The binder covers a helical surface of an aspartyl-tRNA amidotransferase from Chloroflexota, where basic, acidic and nonpolar patches lie side by side. It is a 78-residue minibinder, and its third helix makes most of the contact. All structures and outcomes here come from a predictive model, and real binding may differ.

Target sequence, possibly one domain of the protein: MSELSEKISSDLADAMRQKNEPKKTALRMVKAAIRNEEIASQTTLDDQGIVNVISKMSKQYNDSITQFKSANRDDLVQKEQTELNVLLEYLPQQLTEDEITQIAKDILSNLNEENRSNFGMIMKEIMPKLKGQADGSIVSKIVKDLL

Starting binder: DDEVTEESIEELAEELRASGGGGNPKIRSLIKEAWKNLEQVKEAEKTGDEEEAEDLQAQLEQIYRRMLAALIIIKQKQ

The predicted pose of the binder on its target:
């Protein structure tokens, strides 16, 4: 059993004892997603495999949050954000929007004027430096706001 | 009022189809994912694996919210 799998199981038990329903629900969902991936691949996931599953789930959460915000469903936004915050505890340190903005500003300042107007080129320069620590749709929105 | 059941999935899937989502392969795939997950819940309950059933139920509830988000987007475009 991987270290991350053991941590998730232990944290689920803690969440059950503390009656932390959002965390319990999020971790149960994570366990189901891991098992489904292990069945589909006929393997046992190591820590990186578990990170990949959780990262995919976090992207789905970010998409849903955007959609619920567009509909003024703050109740659903709050529910999604609470569960997403739990998922993020198991990923590499995620960059805040302020950190993403600063990195984007630094990269833009180092590009020549011709490339600064090319959104696709800007994204090609930015995304590798973030190394999966930020959702591409969030990064895209921040970059667009800087232009 | 937050409990997701087979009836909840059936109602939301039908509403997605009636709103034009049946022509969208991403929405068709999402509906298939919901039905597959629901079958897994039923199977775990049948075999008495209560912890697995609870894990899968949590996953079903997230799938339901993804279906709801998709429906919201479809209706905003109308």
């Amino acid at each position: 059993m991987s270290e991350l799998s053991e941590k998730i199981s232990s944290d689920l038990a803690d969440a059950m004892r503390q009656k932390n329903e959002p965390k319990k629900t999020a971790l149960r969902m994570v366990k189901a997603a891991i098992r489904n991936e292990e069945i589909a691949s006929q393997t046992t996931l190591d820590d990186q495999g578990i990170v990949n599953v959780i990262s995919k789930m976090s992207k789905q959460y970010n998409d849903s949050i955007t959609q619920f915000k567009s509909a003024n469903r703050d109740d659903l936004v709050q529910k999604e954000q609470t569960e997403l915050n739990v998922l993020l505890e198991y990923l590499p340190q995620q960059l805040t929007e302020d950190e993403i903005t600063q990195i984007a500003k630094d990269i833009l300042s180092n590009l020549n004027e011709e490339n600064r107007s090319n959104f696709g080129m800007i994204m090609k320069e930015i995304m590798p430096k973030l190394k999966g620590q930020a959702d591409g749709s969030i990064v895209s929105k921040i970059v667009k706001d800087l232009l | 009022d937050d409990e997701v059941t087979e009836e909840s999935i059936e109602e939301l899937a039908e509403e997605l189809r009636a709103s034009g989502g049946g022509g969208n392969p991403k929405i068709r795939s999402l509906i298939k994912e919901a039905w597959k997950n629901l079958e897994q819940v039923k199977e775990a309950e049948k075999t008495g694996d209560e912890e697995e059933a609870e894990d899968l139920q949590a996953q079903l509830e997230q799938i339901y919210r993804r279906m709801l988000a998709a429906l919201i987007i479809i209706k905003q475009k109308q």

Every substitution is in the binder, and each variant is compared with the incumbent, the best design so far.

The first variant changes aspartate 55 to glutamate and arginine 66 to isoleucine. Asp55 forms salt bridges with target Arg28 and Lys31, and Arg66 rests against target Gln60. The model suggests that the pair leaves affinity far lower than before. It cannot place the binder reliably, so neither substitution can be singled out.

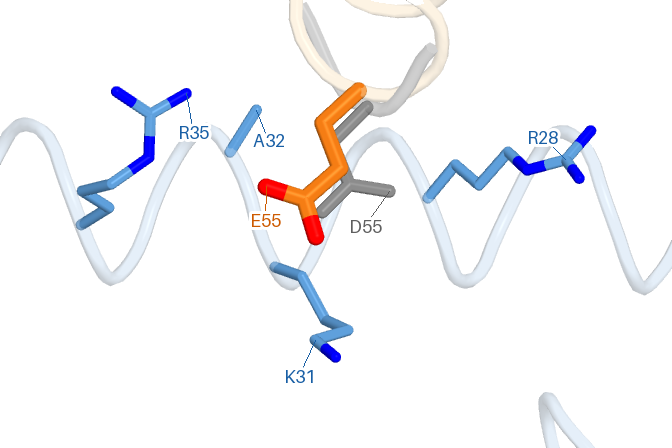
Aspartate 55 to glutamate near target Arg28, Lys31 and Arg35, with the old side chain gray, the new one orange and target residues blue. These views use one predicted model apiece and draw its polar contacts as dashes; the text counts only contacts that most of the models share.

Next come glutamate 54 to isoleucine and alanine 70 to asparagine. Glu54 pairs with target Arg28, while Ala70 only grazes target Gln67. The flag on this variant is a possible large loss of affinity. Ile54 still touches Arg28, and binder Glu51 picks up a salt bridge to it, but Ala58 leaves target Thr25. Asn70 remains marginal. Losing the charge at 54 may matter, though the two effects are not separated.

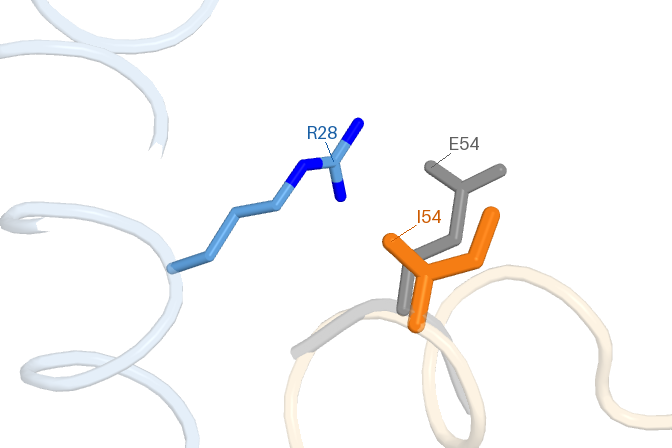
Glutamate 54 to isoleucine, with target Arg28.

Arginine 65 to histidine is combined with glutamine 76 to glutamate. Arg65 bridges to target Glu80 and Glu83 while lying against the like-charged Lys79, and Gln76 hydrogen bonds to target Ser70, including its backbone. In the prediction, the pair probably impairs binding severely. No dependable arrangement emerges. Both substitutions make the binder less complementary in charge to the acidic patch, one possible contributor.

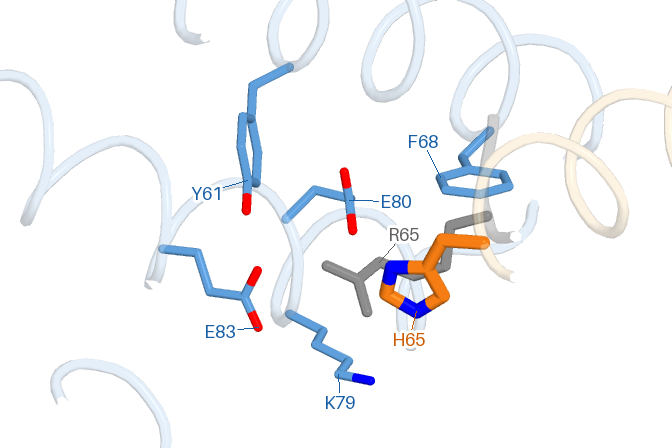
Arginine 65 to histidine, with target Lys79, Glu80 and Glu83.

Glutamine 62 to valine alters a residue that touches target Met29 and hydrogen bonds to target Tyr61. Predicted affinity after this substitution is reduced. Val62 keeps only Met29, and the binder shifts. Binder Asp55, Arg65 and Arg66 gain contacts, but Gln40 loses target Asn36 and Glu52 loses target Arg35. A short, branched side chain probably lacks the reach to span Met29 and Tyr61.

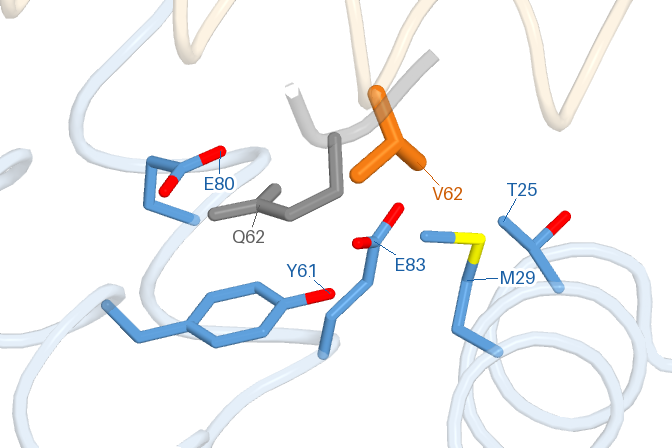
Glutamine 62 to valine, with target Met29 and Tyr61.

Isoleucine 72 to threonine changes a side chain seated against target Phe68 and Ala71. Scoring it suggests much poorer predicted binding, and the placement of the binder becomes uncertain. Threonine is smaller and more polar, so it likely covers this hydrophobic patch less well.

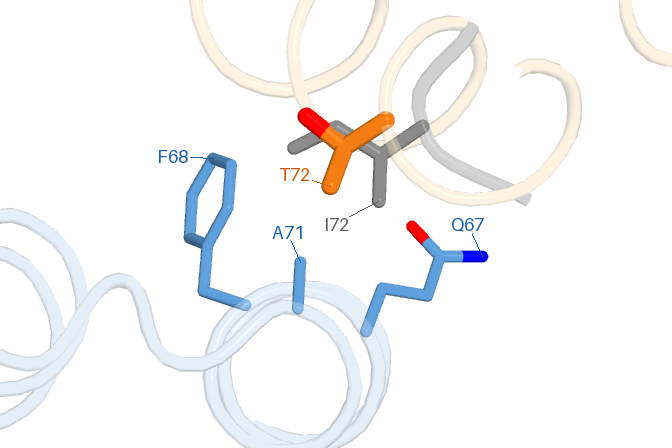
Isoleucine 72 to threonine, with target Gln67, Phe68 and Ala71.

Arginine 65 to methionine comes with alanine 69 to valine. Arg65 pairs with target Glu80 and Glu83, and Ala69 nestles among target Ser64, Gln67 and Phe68. With both, the modelled complex seems far more loosely bound. Met65 trades the salt bridges for contact with target Phe68, Leu76 and Lys79, while Val69 keeps the same neighbors. The binder shifts, gaining contacts through Gln62 and Ile72 but losing those of Gln40 and Glu52. Extra bulk at 69 could be displacing the helix, though position 65 may contribute too.

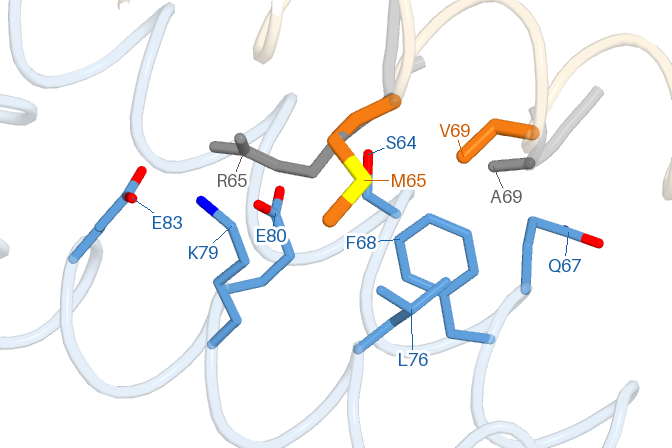
Arginine 65 to methionine and alanine 69 to valine, with target Ser64, Gln67, Phe68, Leu76, Lys79, Glu80 and Glu83.

Another variant takes arginine 65 to lysine, beside the same target glutamates, and isoleucine 72 to glutamate, against target Phe68 and Ala71. The model suggests affinity far lower than before and offers no trustworthy placement. Lysine preserves the charge, whereas glutamate brings a carboxylate to a nonpolar patch. Given the threonine result, position 72 is the likelier cause.

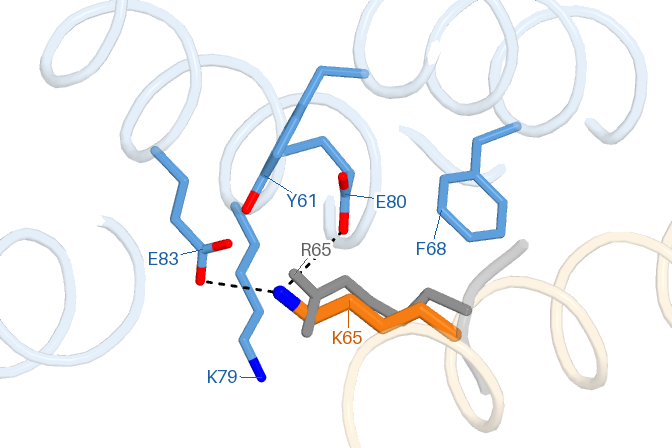
Arginine 65 to lysine, with target Lys79, Glu80 and Glu83.

Glutamine 59 to tyrosine replaces a residue that lies on target Met29 and Ala32 and hydrogen bonds to target Asn36. This one is flagged as a possible gain in predicted affinity. Tyr59 gives up the hydrogen bond but covers Met29, Ala32 and now Ala33, while binder Ala58 loses target Thr25. A broad ring plausibly buries this nonpolar stretch better than an amide does. The variant becomes the incumbent.

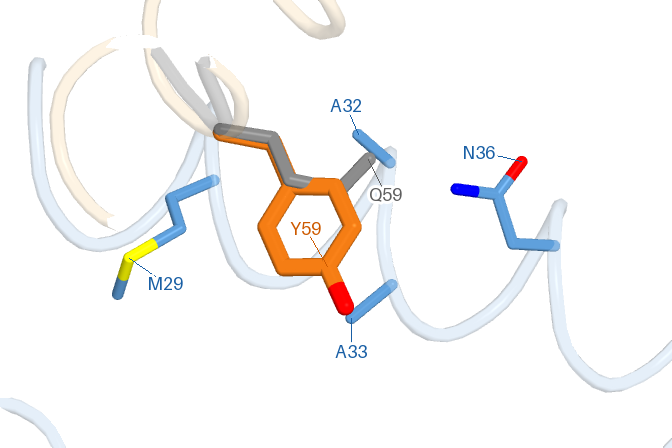
Glutamine 59 to tyrosine, with target Met29, Ala32, Ala33 and Asn36.

On that background, glutamine 40 to asparagine joins arginine 65 to tyrosine. Gln40, on the second helix, hydrogen bonds to target Asn36, and Arg65 pairs with target Glu80 and Glu83. Binding is probably much impaired, according to the model. Asn40 keeps the hydrogen bond and adds target Ile39, and binder Leu56 settles on target Ala32, but Tyr65 finds no consistent partner. Giving up the salt bridges with nothing in their place may explain the loss, although Asn40 is not cleared.

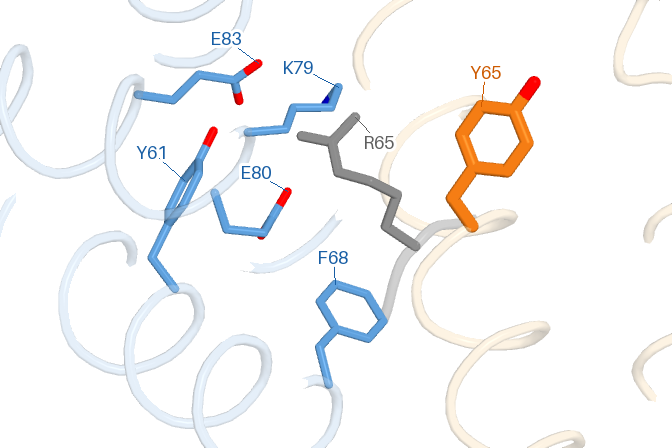
Arginine 65 to tyrosine, with target Phe68, Lys79, Glu80 and Glu83.

Leucine 56 to tyrosine is paired with isoleucine 73 to alanine. Leu56 only brushes target Ala32, Arg35 and Asn36, and Ile73 touches target Gln67. Computed affinity after the pair is improved. Tyr56 lies against all three neighbors and hydrogen bonds to Asn36. Ala73 retains Gln67, which binder Ile72 now also reaches, while Gln40 loses its hydrogen bond and Asp55 its bridge to target Lys31. The ring probably fills space that leucine leaves open, but alanine may share the credit. Both substitutions join Tyr59 in the new incumbent.

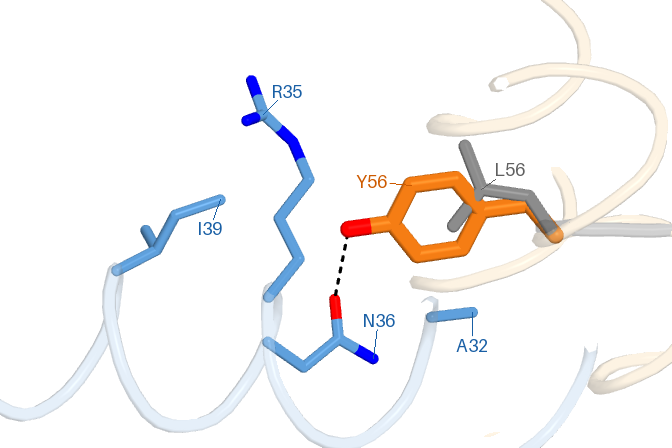
Leucine 56 to tyrosine, with target Ala32, Arg35, Asn36 and Ile39.

Isoleucine 72 to tyrosine revisits the residue now touching target Gln67, Phe68 and Ala71. Scoring suggests essentially unchanged predicted binding. Tyr72 keeps Phe68 and Ala71 and swaps Gln67 for a hydrogen bond to target Arg73, while binder Gln76 loses one to target Ser70. The ring apparently supplies enough nonpolar surface, and the other changes may cancel. The incumbent stays.

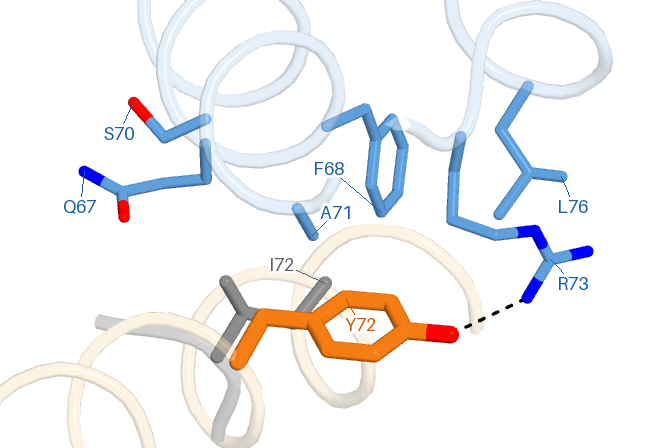
Isoleucine 72 to tyrosine, with target Phe68, Ala71 and Arg73.

Glutamine 76 to arginine changes the residue that hydrogen bonds to target Ser70. With it, the modelled complex seems about as tightly bound. Arg76 leans on Ser70 and hydrogen bonds to target Gln67 instead, seemingly an even exchange at the edge of the interface.

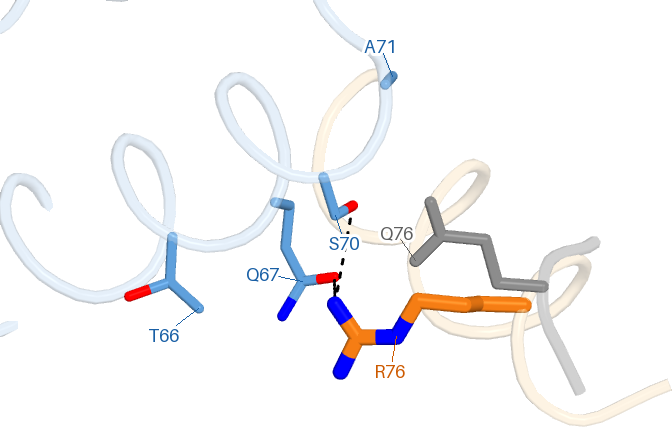
Glutamine 76 to arginine, with target Gln67 and Ser70.

Asparagine 37 to glutamate accompanies aspartate 55 to asparagine. Asn37 hydrogen bonds to target Asn36, and Asp55 pairs with target Arg28. The model suggests that affinity stays about where it was. Glu37 keeps its hydrogen bond, and Asn55 forms one with Arg28. Binder Glu51 loses its bridge to Arg28, Glu52 loosens against target Arg35, and Tyr56 loses its hydrogen bond. The charge at 55 appears dispensable here, perhaps because binder Glu54 still pairs with Arg28.

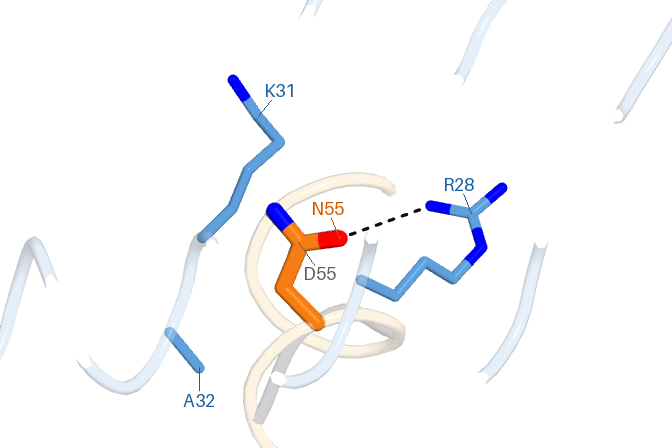
Aspartate 55 to asparagine, with target Arg28, Lys31 and Ala32.

Tyrosine 56 to leucine is tried with alanine 58 to glycine. Tyr56 covers target Ala32, Arg35 and Asn36, and Ala58 touches target Arg28 and Met29. The prediction flags a possible large loss of affinity. Leu56 and Gly58 hardly reach the target, and binder Glu51 loses Arg28. Both substitutions remove contact surface, and glycine can also destabilize a helix, so either or both may be responsible.

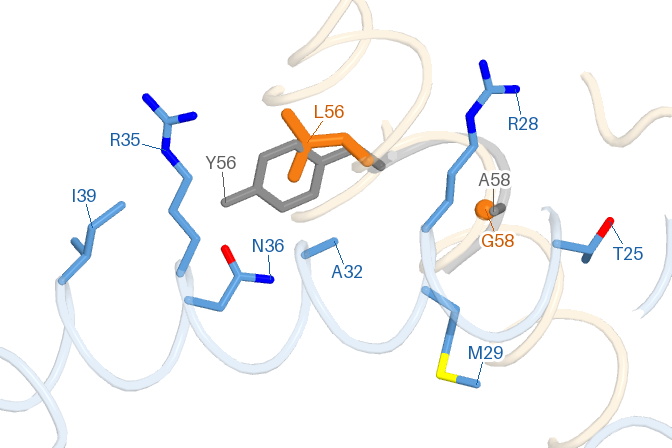
Tyrosine 56 to leucine and alanine 58 to glycine, with target Arg28, Met29, Ala32, Arg35 and Asn36.

Glutamate 52 to aspartate comes with isoleucine 72 to methionine. Glu52 pairs with target Arg35, and Ile72 contacts target Gln67, Phe68 and Ala71. The pair probably makes little difference to predicted binding. Asp52 keeps the salt bridge, and Met72 covers Phe68 and Ala71, exchanging Gln67 for target Arg73. Binder Tyr59 gains target Met57, while Leu68 loses Phe68 and Gln76 loses a hydrogen bond. Each replacement preserves the basic chemistry of its position, which likely suffices.

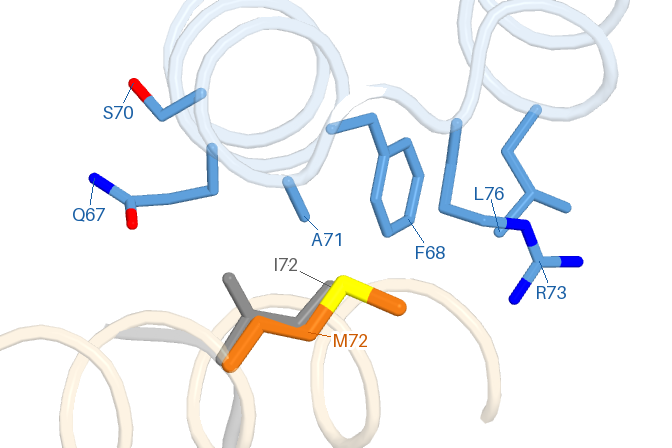
Isoleucine 72 to methionine, with target Phe68, Ala71 and Arg73.

Leucine 68 to threonine alters another binder residue that touches target Phe68. Expected affinity afterwards is about unchanged. Thr68 maintains the contact, suggesting that this position needs less hydrophobic bulk than 72.

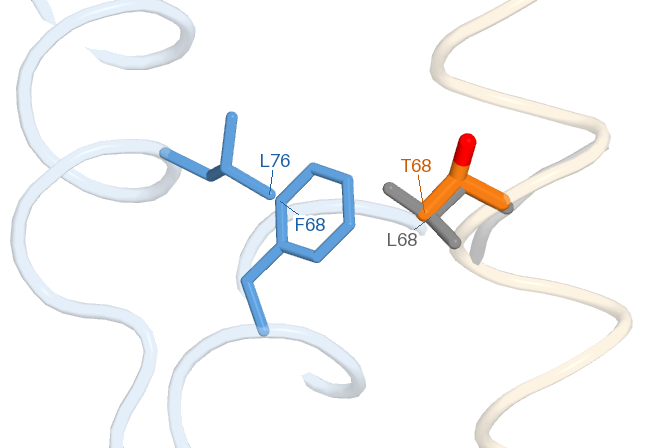
Leucine 68 to threonine, with target Phe68 and Leu76.

Glutamate 52 to leucine is combined with arginine 65 to tyrosine. The old residues bridge to target Arg35 and to target Glu80 and Glu83, respectively. Scoring suggests little change in predicted binding. Leu52 still touches Arg35, to which binder Tyr56 now hydrogen bonds, and this time Tyr65 rests against target Phe68, Leu76 and Lys79. Nonpolar contact may offset the lost bridges. Met65 reached the same residues in a variant that fared far worse, so the value of position 65 seems to depend on the rest of the binder.

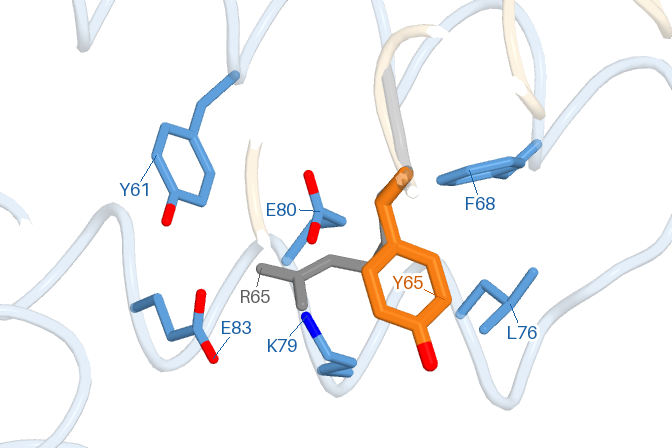
Arginine 65 to tyrosine, with target Phe68, Leu76, Lys79, Glu80 and Glu83.

Glutamine 76 to asparagine shortens the side chain that hydrogen bonds to target Ser70 and its backbone. With it, the computed complex seems just as tightly bound. Asn76 keeps a hydrogen bond to Ser70 but loses the backbone one, which apparently contributes little.

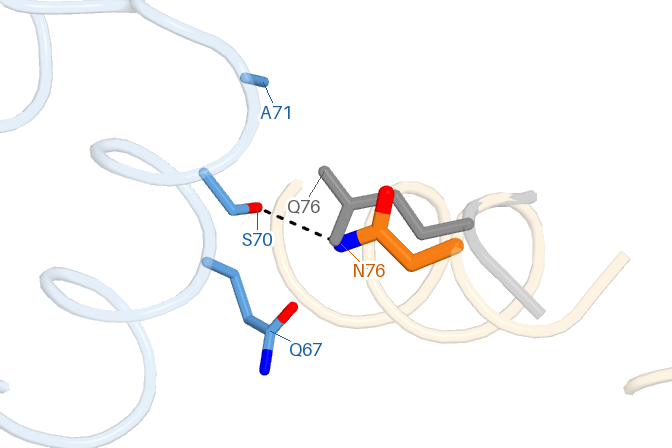
Glutamine 76 to asparagine, with target Gln67, Ser70 and Ala71.

The best design overall is the incumbent carrying glutamine 59 to tyrosine, leucine 56 to tyrosine and isoleucine 73 to alanine. Its interface is modelled with confidence, and it is predicted to bind better than the start.

Final binder: DDEVTEESIEELAEELRASGGGGNPKIRSLIKEAWKNLEQVKEAEKTGDEEEAEDYQAYLEQIYRRMLAALIAIKQKQ

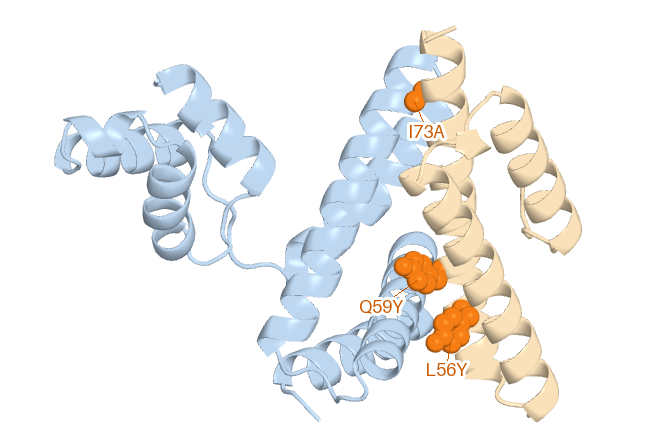
The whole final complex, with the target pale blue, the binder pale orange and the side chains that differ from the start as orange spheres.

The predictions favor aromatic side chains over the target stretch from Met29 to Asn36. Binder Tyr59 has the clearest support, and Tyr56 is favored in combination with Ala73. Position 62 does better with glutamine than with a short valine. Against target Phe68 and Ala71, position 72 wants a sizeable hydrophobic side chain, whether isoleucine, methionine or tyrosine, and threonine and glutamate are best avoided. Alanine is the safer choice at 58 and 69, though the evidence comes only from paired substitutions.

Around this core, the predictions favor keeping an acidic residue at binder position 54 for target Arg28. Arginine is the dependable choice at 65, facing target Glu80 and Glu83, with tyrosine tolerated in only one setting. There is more freedom elsewhere: position 52 accepts aspartate or leucine and 55 accepts asparagine in the pairs tried, 68 accepts threonine, and 76 accepts arginine or asparagine, all without a predicted gain.